# Reading side-chain changes in a minibinder against a lipoprotein

An arginine stands out from a short strand of the target, a lipoprotein, placing a positive charge beside a helix lined with amide and hydrophobic side chains. A 65-residue helical minibinder is modelled against this surface.

Target sequence: MNRKVSQIICTVIMVLMLVSCKNAKQKLQEYVITYNSTAANFKAEDVTLTTARGYINDDKIELRFETNLGQNAANKAKAESSFPKLLKEMINKDQIPKQLVEEGVQFDTYFLADDNTVFVKQIINKESLAELLK

Starting binder sequence: SPEHYFQMLLEKYKSLLKEIEKRKEELKGASGREGYIVEAKLSLAQKQAKQTYIMIVLFHKAFFN

The binder meets the target mainly through its second helix, which runs past that arginine, R53, and along the target helix carrying Q26, Q29, I33 and N36. Every structure here is predicted, and every verdict on binding is computed from those structures, not measured. Each variant is made from the current lead and compared with it, beginning with the starting design.

## 1. E39Y

Binder E39 forms a salt bridge with target R53, and this mutation replaces it with tyrosine. The E39Y variant is predicted to bind less strongly than the current lead. It cannot be placed reliably on the target, so its contacts are unknown. A likely cause is that a neutral ring cannot replace the charge pairing.

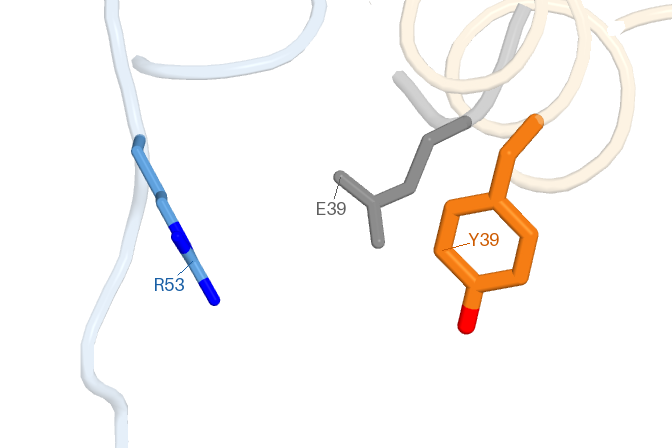
E39Y beside target R53, with the old side chain in gray, the new one in orange and the target in blue. Each close-up shows one of several predicted models, with close polar atoms joined by dashes; the text goes by what most predictions agree on, which may be fewer bonds.

## 2. Y36L

Binder Y36 rests against T51 and R53 on the target strand. When you put leucine there, predicted affinity rises, and Y36L is carried forward.

Leucine keeps both partners. Elsewhere, binder L58 gains contact with target M14, while binder A40 loses target Q29. The smaller side chain may let the helix settle more comfortably against the strand.

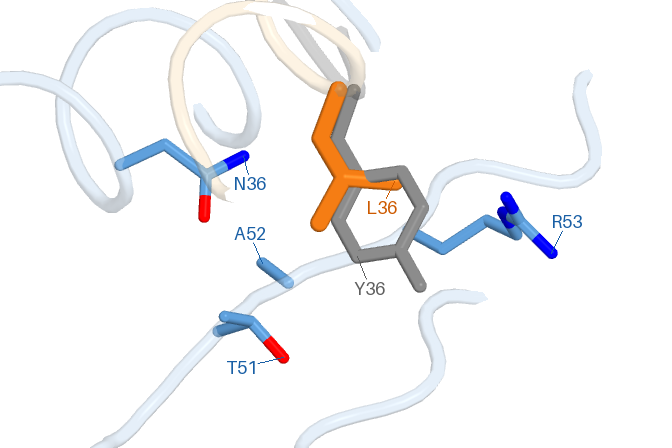
Y36L with target N36, T51, A52 and R53.

## 3. Y5F and M55I

Binder Y5, on the first helix, grazes target V15, while M55, on the second, sits against it. In the computational screen, Y5F with M55I is predicted to strengthen binding, and both join the lead.

F5 has no consistent target contact, and I55 only brushes V15. Binder K47 and F63 also lose target K25 and I8, respectively. These contacts do not explain the gain, and neither mutation can be credited alone.

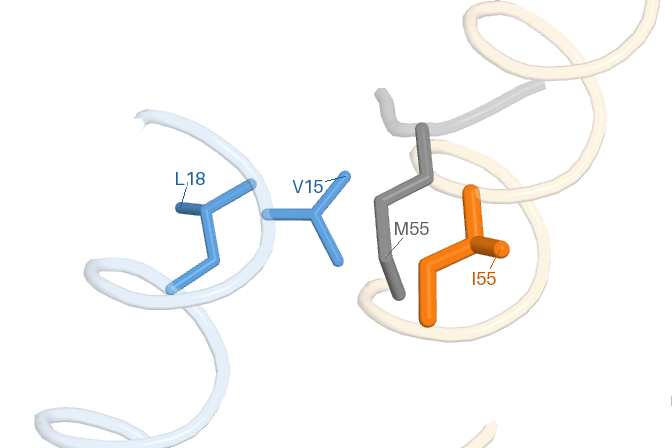
M55I with target V15 and L18.

## 4. L36A and Q48M

Binder L36 lies against target T51 and R53, and binder Q48 just reaches target Q26. Under L36A and Q48M, predicted binding is far worse, and neither is kept.

No dependable arrangement of the complex emerges. Cutting leucine back to a methyl group plausibly leaves a gap over the strand, although Q48M may contribute.

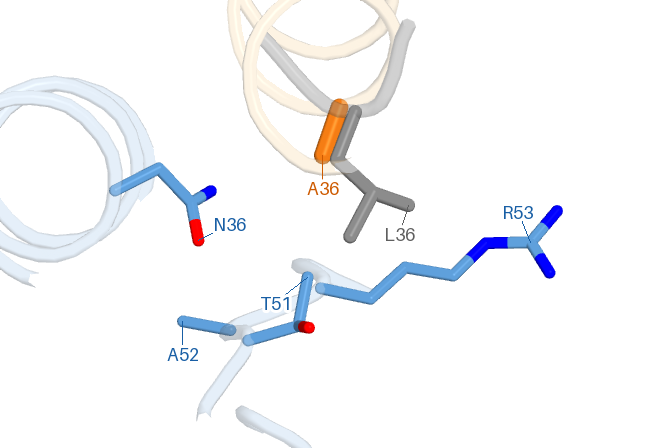
L36A with target N36, T51, A52 and R53.

## 5. E39H and I54R

Histidine replaces the binder glutamate paired with target R53, and arginine replaces binder I54, which touches target L18. Predicted binding moves sharply downward, so the lead stands.

The variant's position on the target is uncertain. Histidine offers no negative charge, and arginine brings a charge to a hydrophobic contact. Either could be costly.

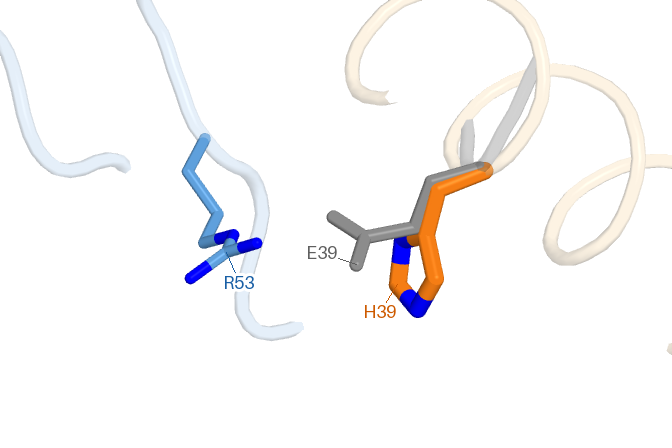
E39H near target R53, with the variant overlaid on the earlier design's pose.

## 6. I37H and E39R

Binder I37 contacts target N36 and S37, close to the bridge between binder E39 and target R53. With I37H and E39R, modelled affinity falls steeply, and the pair is dropped.

There is no trustworthy pose to inspect. Arginine at position 39 would be expected to repel R53, but that effect cannot be separated from the change at 37.

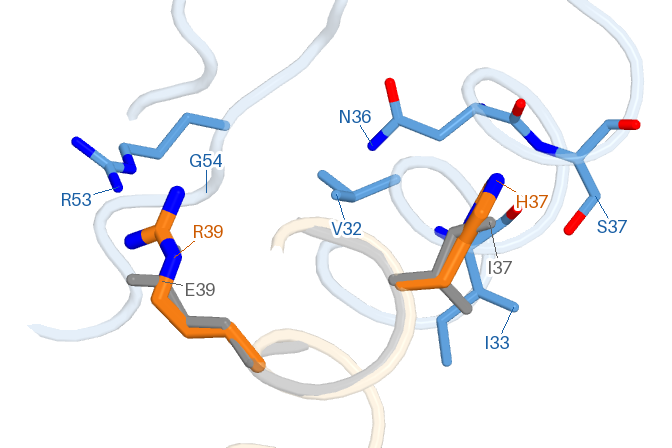
I37H and E39R overlaid on the earlier pose, with target V32, I33, N36, S37, R53 and G54.

## 7. I37L and E39S

Binder I37, next to target N36 and S37, now becomes its isomer leucine, while E39, the partner of target R53, becomes serine. This variant appears, in prediction, to bind far less strongly than the current lead and is set aside.

The model finds no convincing placement. Serine is short and uncharged, so the missing salt bridge is a reasonable suspect, though leucine's different branching could also matter.

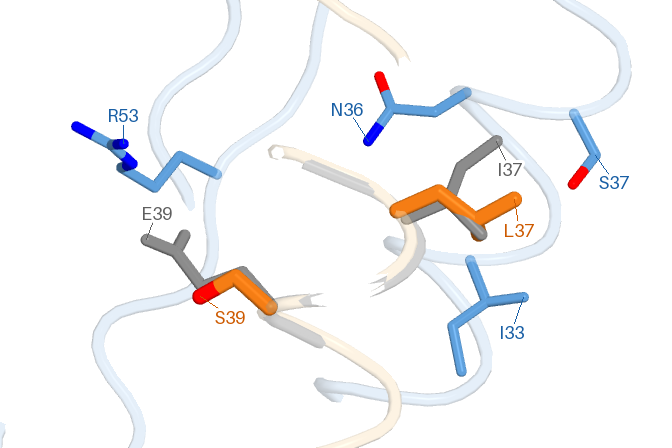
I37L and E39S overlaid on the earlier pose, with target I33, N36, S37 and R53.

## 8. I54M and L58F

Late in the second helix, binder I54 touches target L18 and binder L58 touches target M14. When you put in I54M and L58F, predicted affinity holds, and the lead is unchanged.

M54 only skims L18, and F58 lightly meets target T11. Meanwhile, binder K47 gains a hydrogen bond to target N57, and binder F63 regains target I8. The small losses and gains may cancel.

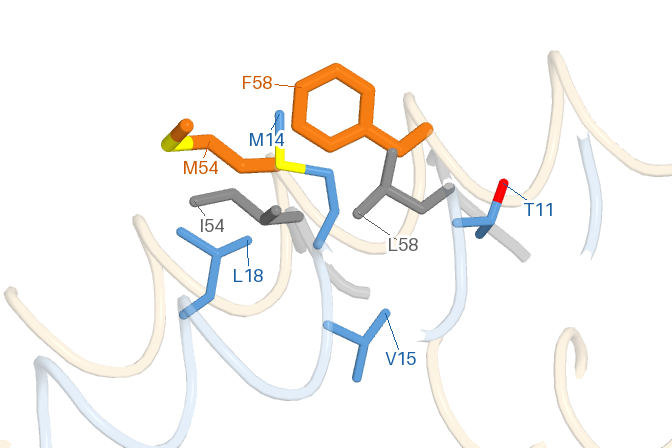
I54M and L58F with target T11, M14, V15 and L18.

## 9. K41T and L44F

Binder K41 lies along target I33, and binder L44 meets target Q26. The screen predicts that K41T with L44F greatly weakens binding, so neither goes forward.

The complex is too uncertain to assign contacts. Phenylalanine may be too bulky between the helices, while threonine is shorter than lysine and less suited to a helix. The paired change leaves both explanations open.

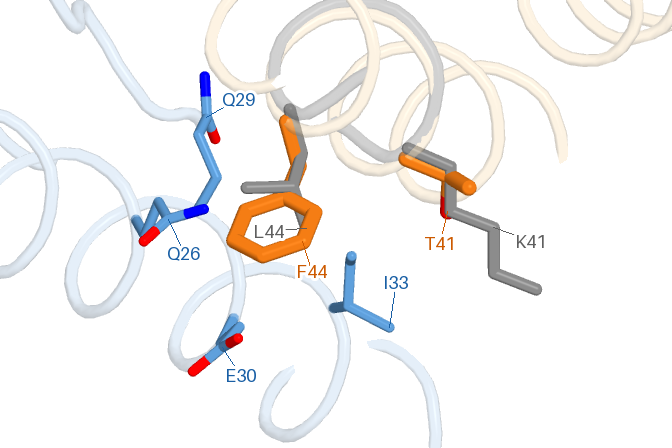
K41T and L44F overlaid on the earlier pose, with target Q26, Q29, E30 and I33.

## 10. E39Q

Binder E39, bridged to target R53, becomes glutamine, which has nearly the same shape but no charge. Under E39Q, computed binding is far worse, and the lead keeps its glutamate.

No reliable pose results. Because size hardly changes and nothing else is mutated, this is the clearest sign that the negative charge matters. That reading also fits the tyrosine, histidine, arginine and serine variants.

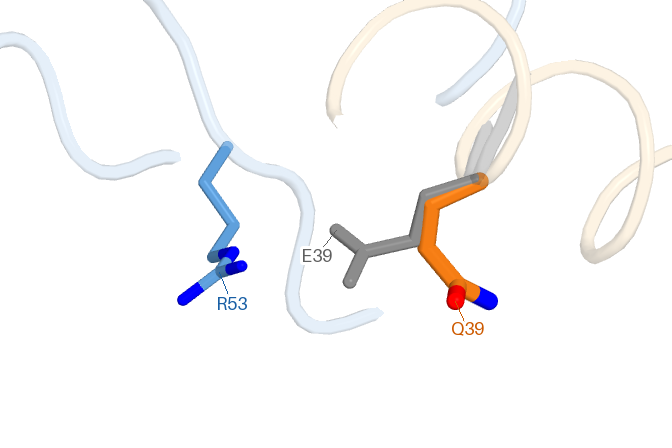
E39Q overlaid on the earlier pose, beside target R53.

## 11. A40I

The methyl group of binder A40 sits against target V32 and I33, and isoleucine adds hydrophobic bulk there. The predicted direction for binding is steeply downward, so alanine stays.

The binder no longer has a well-defined placement. The helices probably approach too closely here for a branched side chain, even one whose chemistry matches its neighbours.

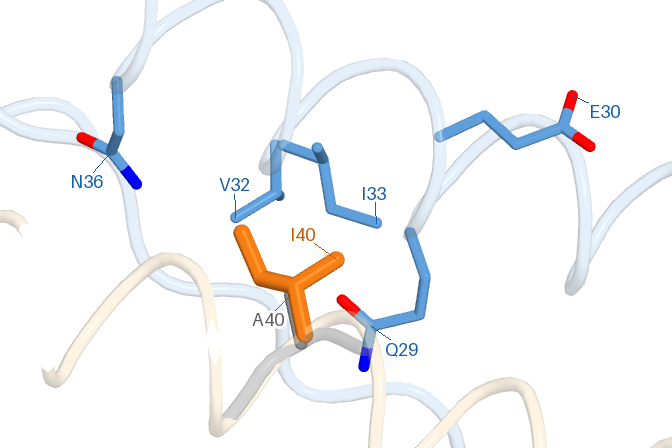
A40I overlaid on the earlier pose, with target Q29, E30, V32, I33 and N36.

## 12. K47Y

Binder K47 leans on target I56. With tyrosine in its place, predicted affinity rises, and K47Y enters the lead.

Y47 retains I56, adds contact with target N23 and K25, and forms a hydrogen bond to N23. Binder Q51 gives up a hydrogen bond to the backbone of target L18. The benefit may come from the ring's broader surface, from removing a positive charge near K25, or from both.

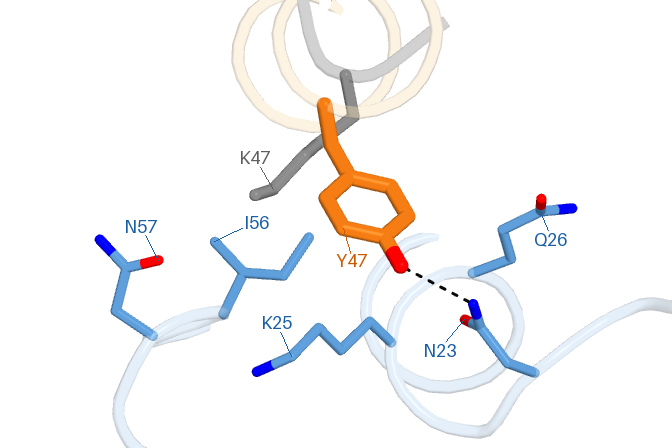
K47Y with target N23, K25, Q26, I56 and N57.

## 13. L36M

Binder L36, touching target T51 and R53, becomes the unbranched methionine. The prediction suggests that L36M binds less strongly than the current lead, so leucine remains.

M36 contacts T51 but not R53. Methionine's flexible chain may fill this space less snugly and lose more freedom on binding.

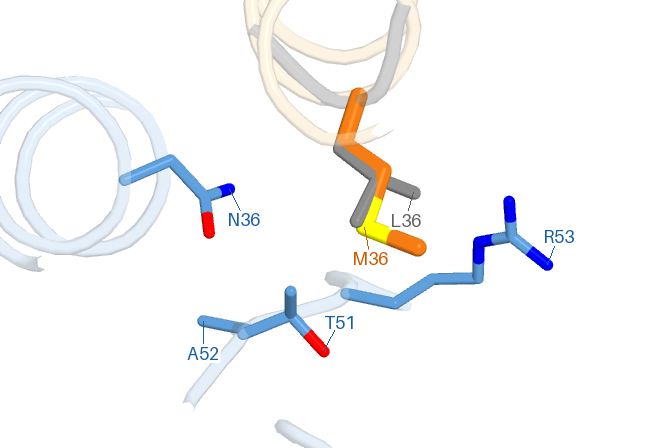
L36M with target N36, T51, A52 and R53.

## 14. K41Q and Y47T

Binder K41 touches target I33, while binder Y47 spans target N23, K25 and I56 and hydrogen-bonds to N23. When you introduce K41Q and Y47T, expected affinity stays about level, and the lead is retained.

Q41 keeps I33, and T47 shifts to target Q26. Binder S43 and L44 gain packing against target Q29 and E30, respectively, and binder Q51 recovers its hydrogen bond to the target L18 backbone. These gains may offset the missing ring. Threonine also shares tyrosine's lack of charge, which could be what suits position 47.

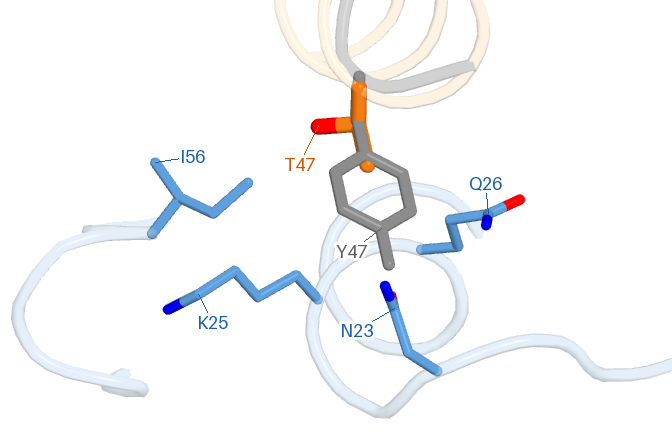
Y47T with target N23, K25, Q26 and I56.

## 15. M8A

Binder M8, on the first helix, has no persistent contact with the target. In the screen, M8A is predicted to leave binding essentially unchanged, and it is not adopted.

Alanine makes no lasting contact either. Binder L58 picks up target M14, and binder F63 loses target V12. Position 8 seems to contribute little to the interface.

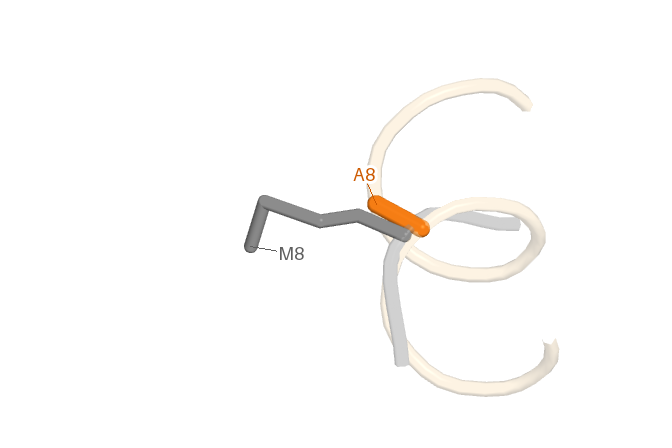
M8A on the binder, with no target residue close enough to draw.

## 16. S43N

Binder S43 forms a hydrogen bond with target Q29, and asparagine offers a larger polar group. Under S43N, modelled binding is practically unaffected, so serine stays.

N43 rests against Q29 without the hydrogen bond. Packing may compensate, or that bond may be worth little when water can satisfy the same groups.

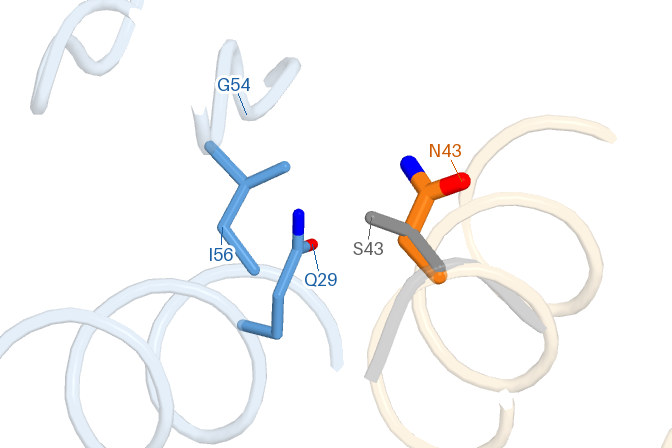
S43N with target Q29, G54 and I56.

## 17. R33H and K41W

Binder R33 contacts target N36 and A39, and binder K41 contacts target I33. These mutations replace both positive side chains with aromatic rings. Predicted binding moves upward, and the variant becomes the current lead.

H33 keeps both partners and adds a hydrogen bond to the backbone of target T50, while W41 stays on I33. Binder I37 now reaches I33 too, and binder L36 trades target R53 for target N36. Binder Y47 loses its contact and hydrogen bond with target N23, and binder K12 comes near the like-charged target K22.

The backbone bond and fuller coverage of I33 plausibly outweigh those costs, but neither mutation is tested alone.

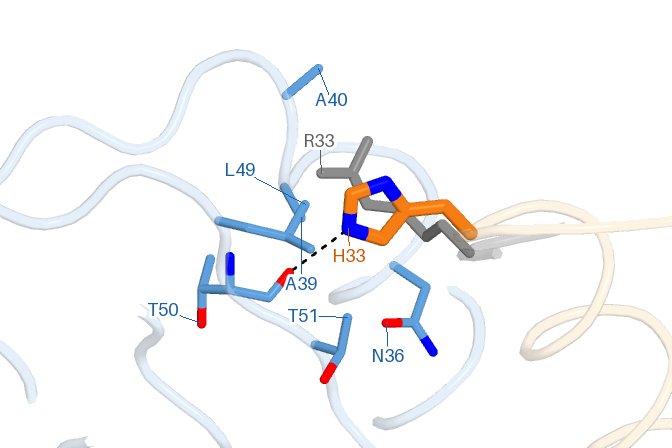
R33H with target N36, A39, A40, L49, T50 and T51.

## 18. L36I

Binder L36 now sits against target N36 and T51, and isoleucine moves its branch closer to the backbone. With L36I, computed affinity falls, and leucine is kept.

I36 touches target T51 and R53. Binder H33 gains target L49 and T51, but binder A40 loses target V32. Touching R53 is evidently not enough. Taken with tyrosine and methionine, the result suggests that leucine's particular shape seats this part of the helix best.

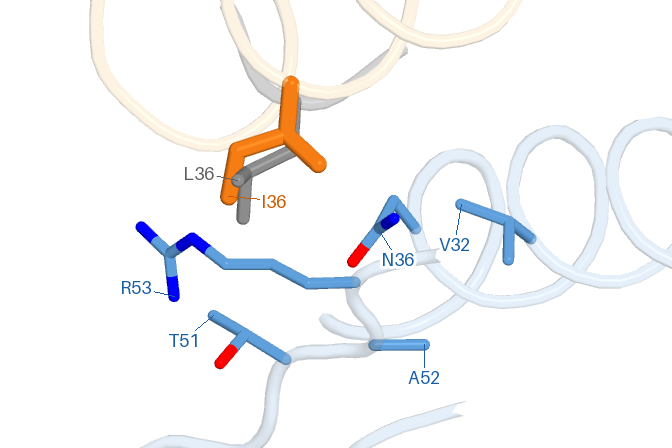
L36I with target V32, N36, T51, A52 and R53.

## 19. Q48E

Binder Q48 makes glancing contact with target K22 and Q26, and glutamate gives it a negative charge. The Q48E variant is predicted to bind about as strongly as the current lead and is not carried forward.

E48 lies against K22 and forms a salt bridge with it, while binder A40 loses target V32. The bridge may merely repay that loss and the cost of pulling water away from the charges.

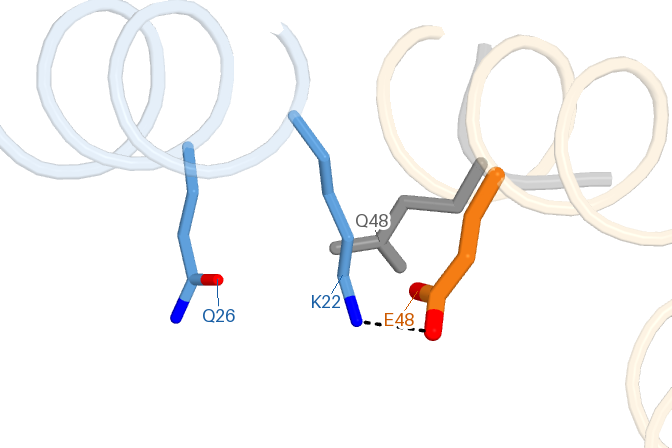
Q48E with target K22 and Q26.

## The best design

Variant 17 is the best overall, carrying Y5F, R33H, Y36L, K41W, K47Y and M55I. It is predicted to bind far better than the starting design, and its interface is modelled with confidence.

Final binder sequence: SPEHFFQMLLEKYKSLLKEIEKRKEELKGASGHEGLIVEAWLSLAQYQAKQTYIIIVLFHKAFFN

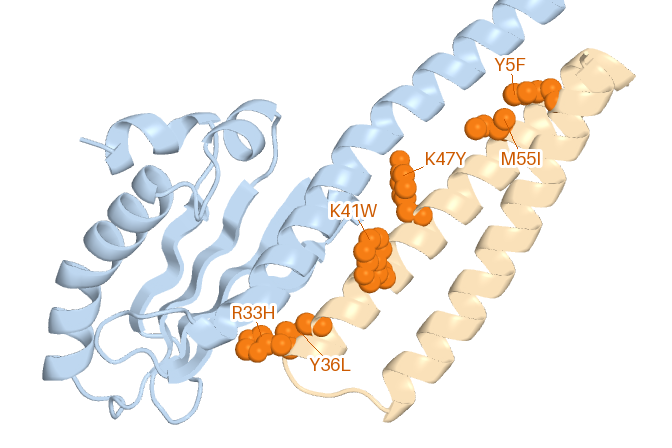
The whole final complex, with the target in pale blue, the binder in pale orange and side chains that differ from the start as orange spheres.

## What this target wants from a binder

The predictions favor an interface carried by binder positions 33 to 47. Their clearest preferences are glutamate at 39 to pair with target R53, a small alanine at 40 against target V32 and I33, and leucine at 36 over target T51.

Around that core, they favor histidine at 33, bonded to the target T50 backbone, together with tryptophan at 41 on target I33. Tyrosine outranks lysine at 47, although threonine does about as well when paired with K41Q. Binder I37 and L44 line the target helix and are sensible to retain, but were changed only alongside other residues. Position 43 accepts serine or asparagine against target Q29. Outside this stretch, F5 and I55 are favored as a pair, for reasons the contacts leave unclear.

The predictions argue against removing the negative charge at 39, crowding position 40, or assuming that any hydrophobic residue will serve at 36. They also caution against valuing a contact by its type alone: the salt bridge to target R53 appears central, whereas adding one to target K22 brings no predicted gain.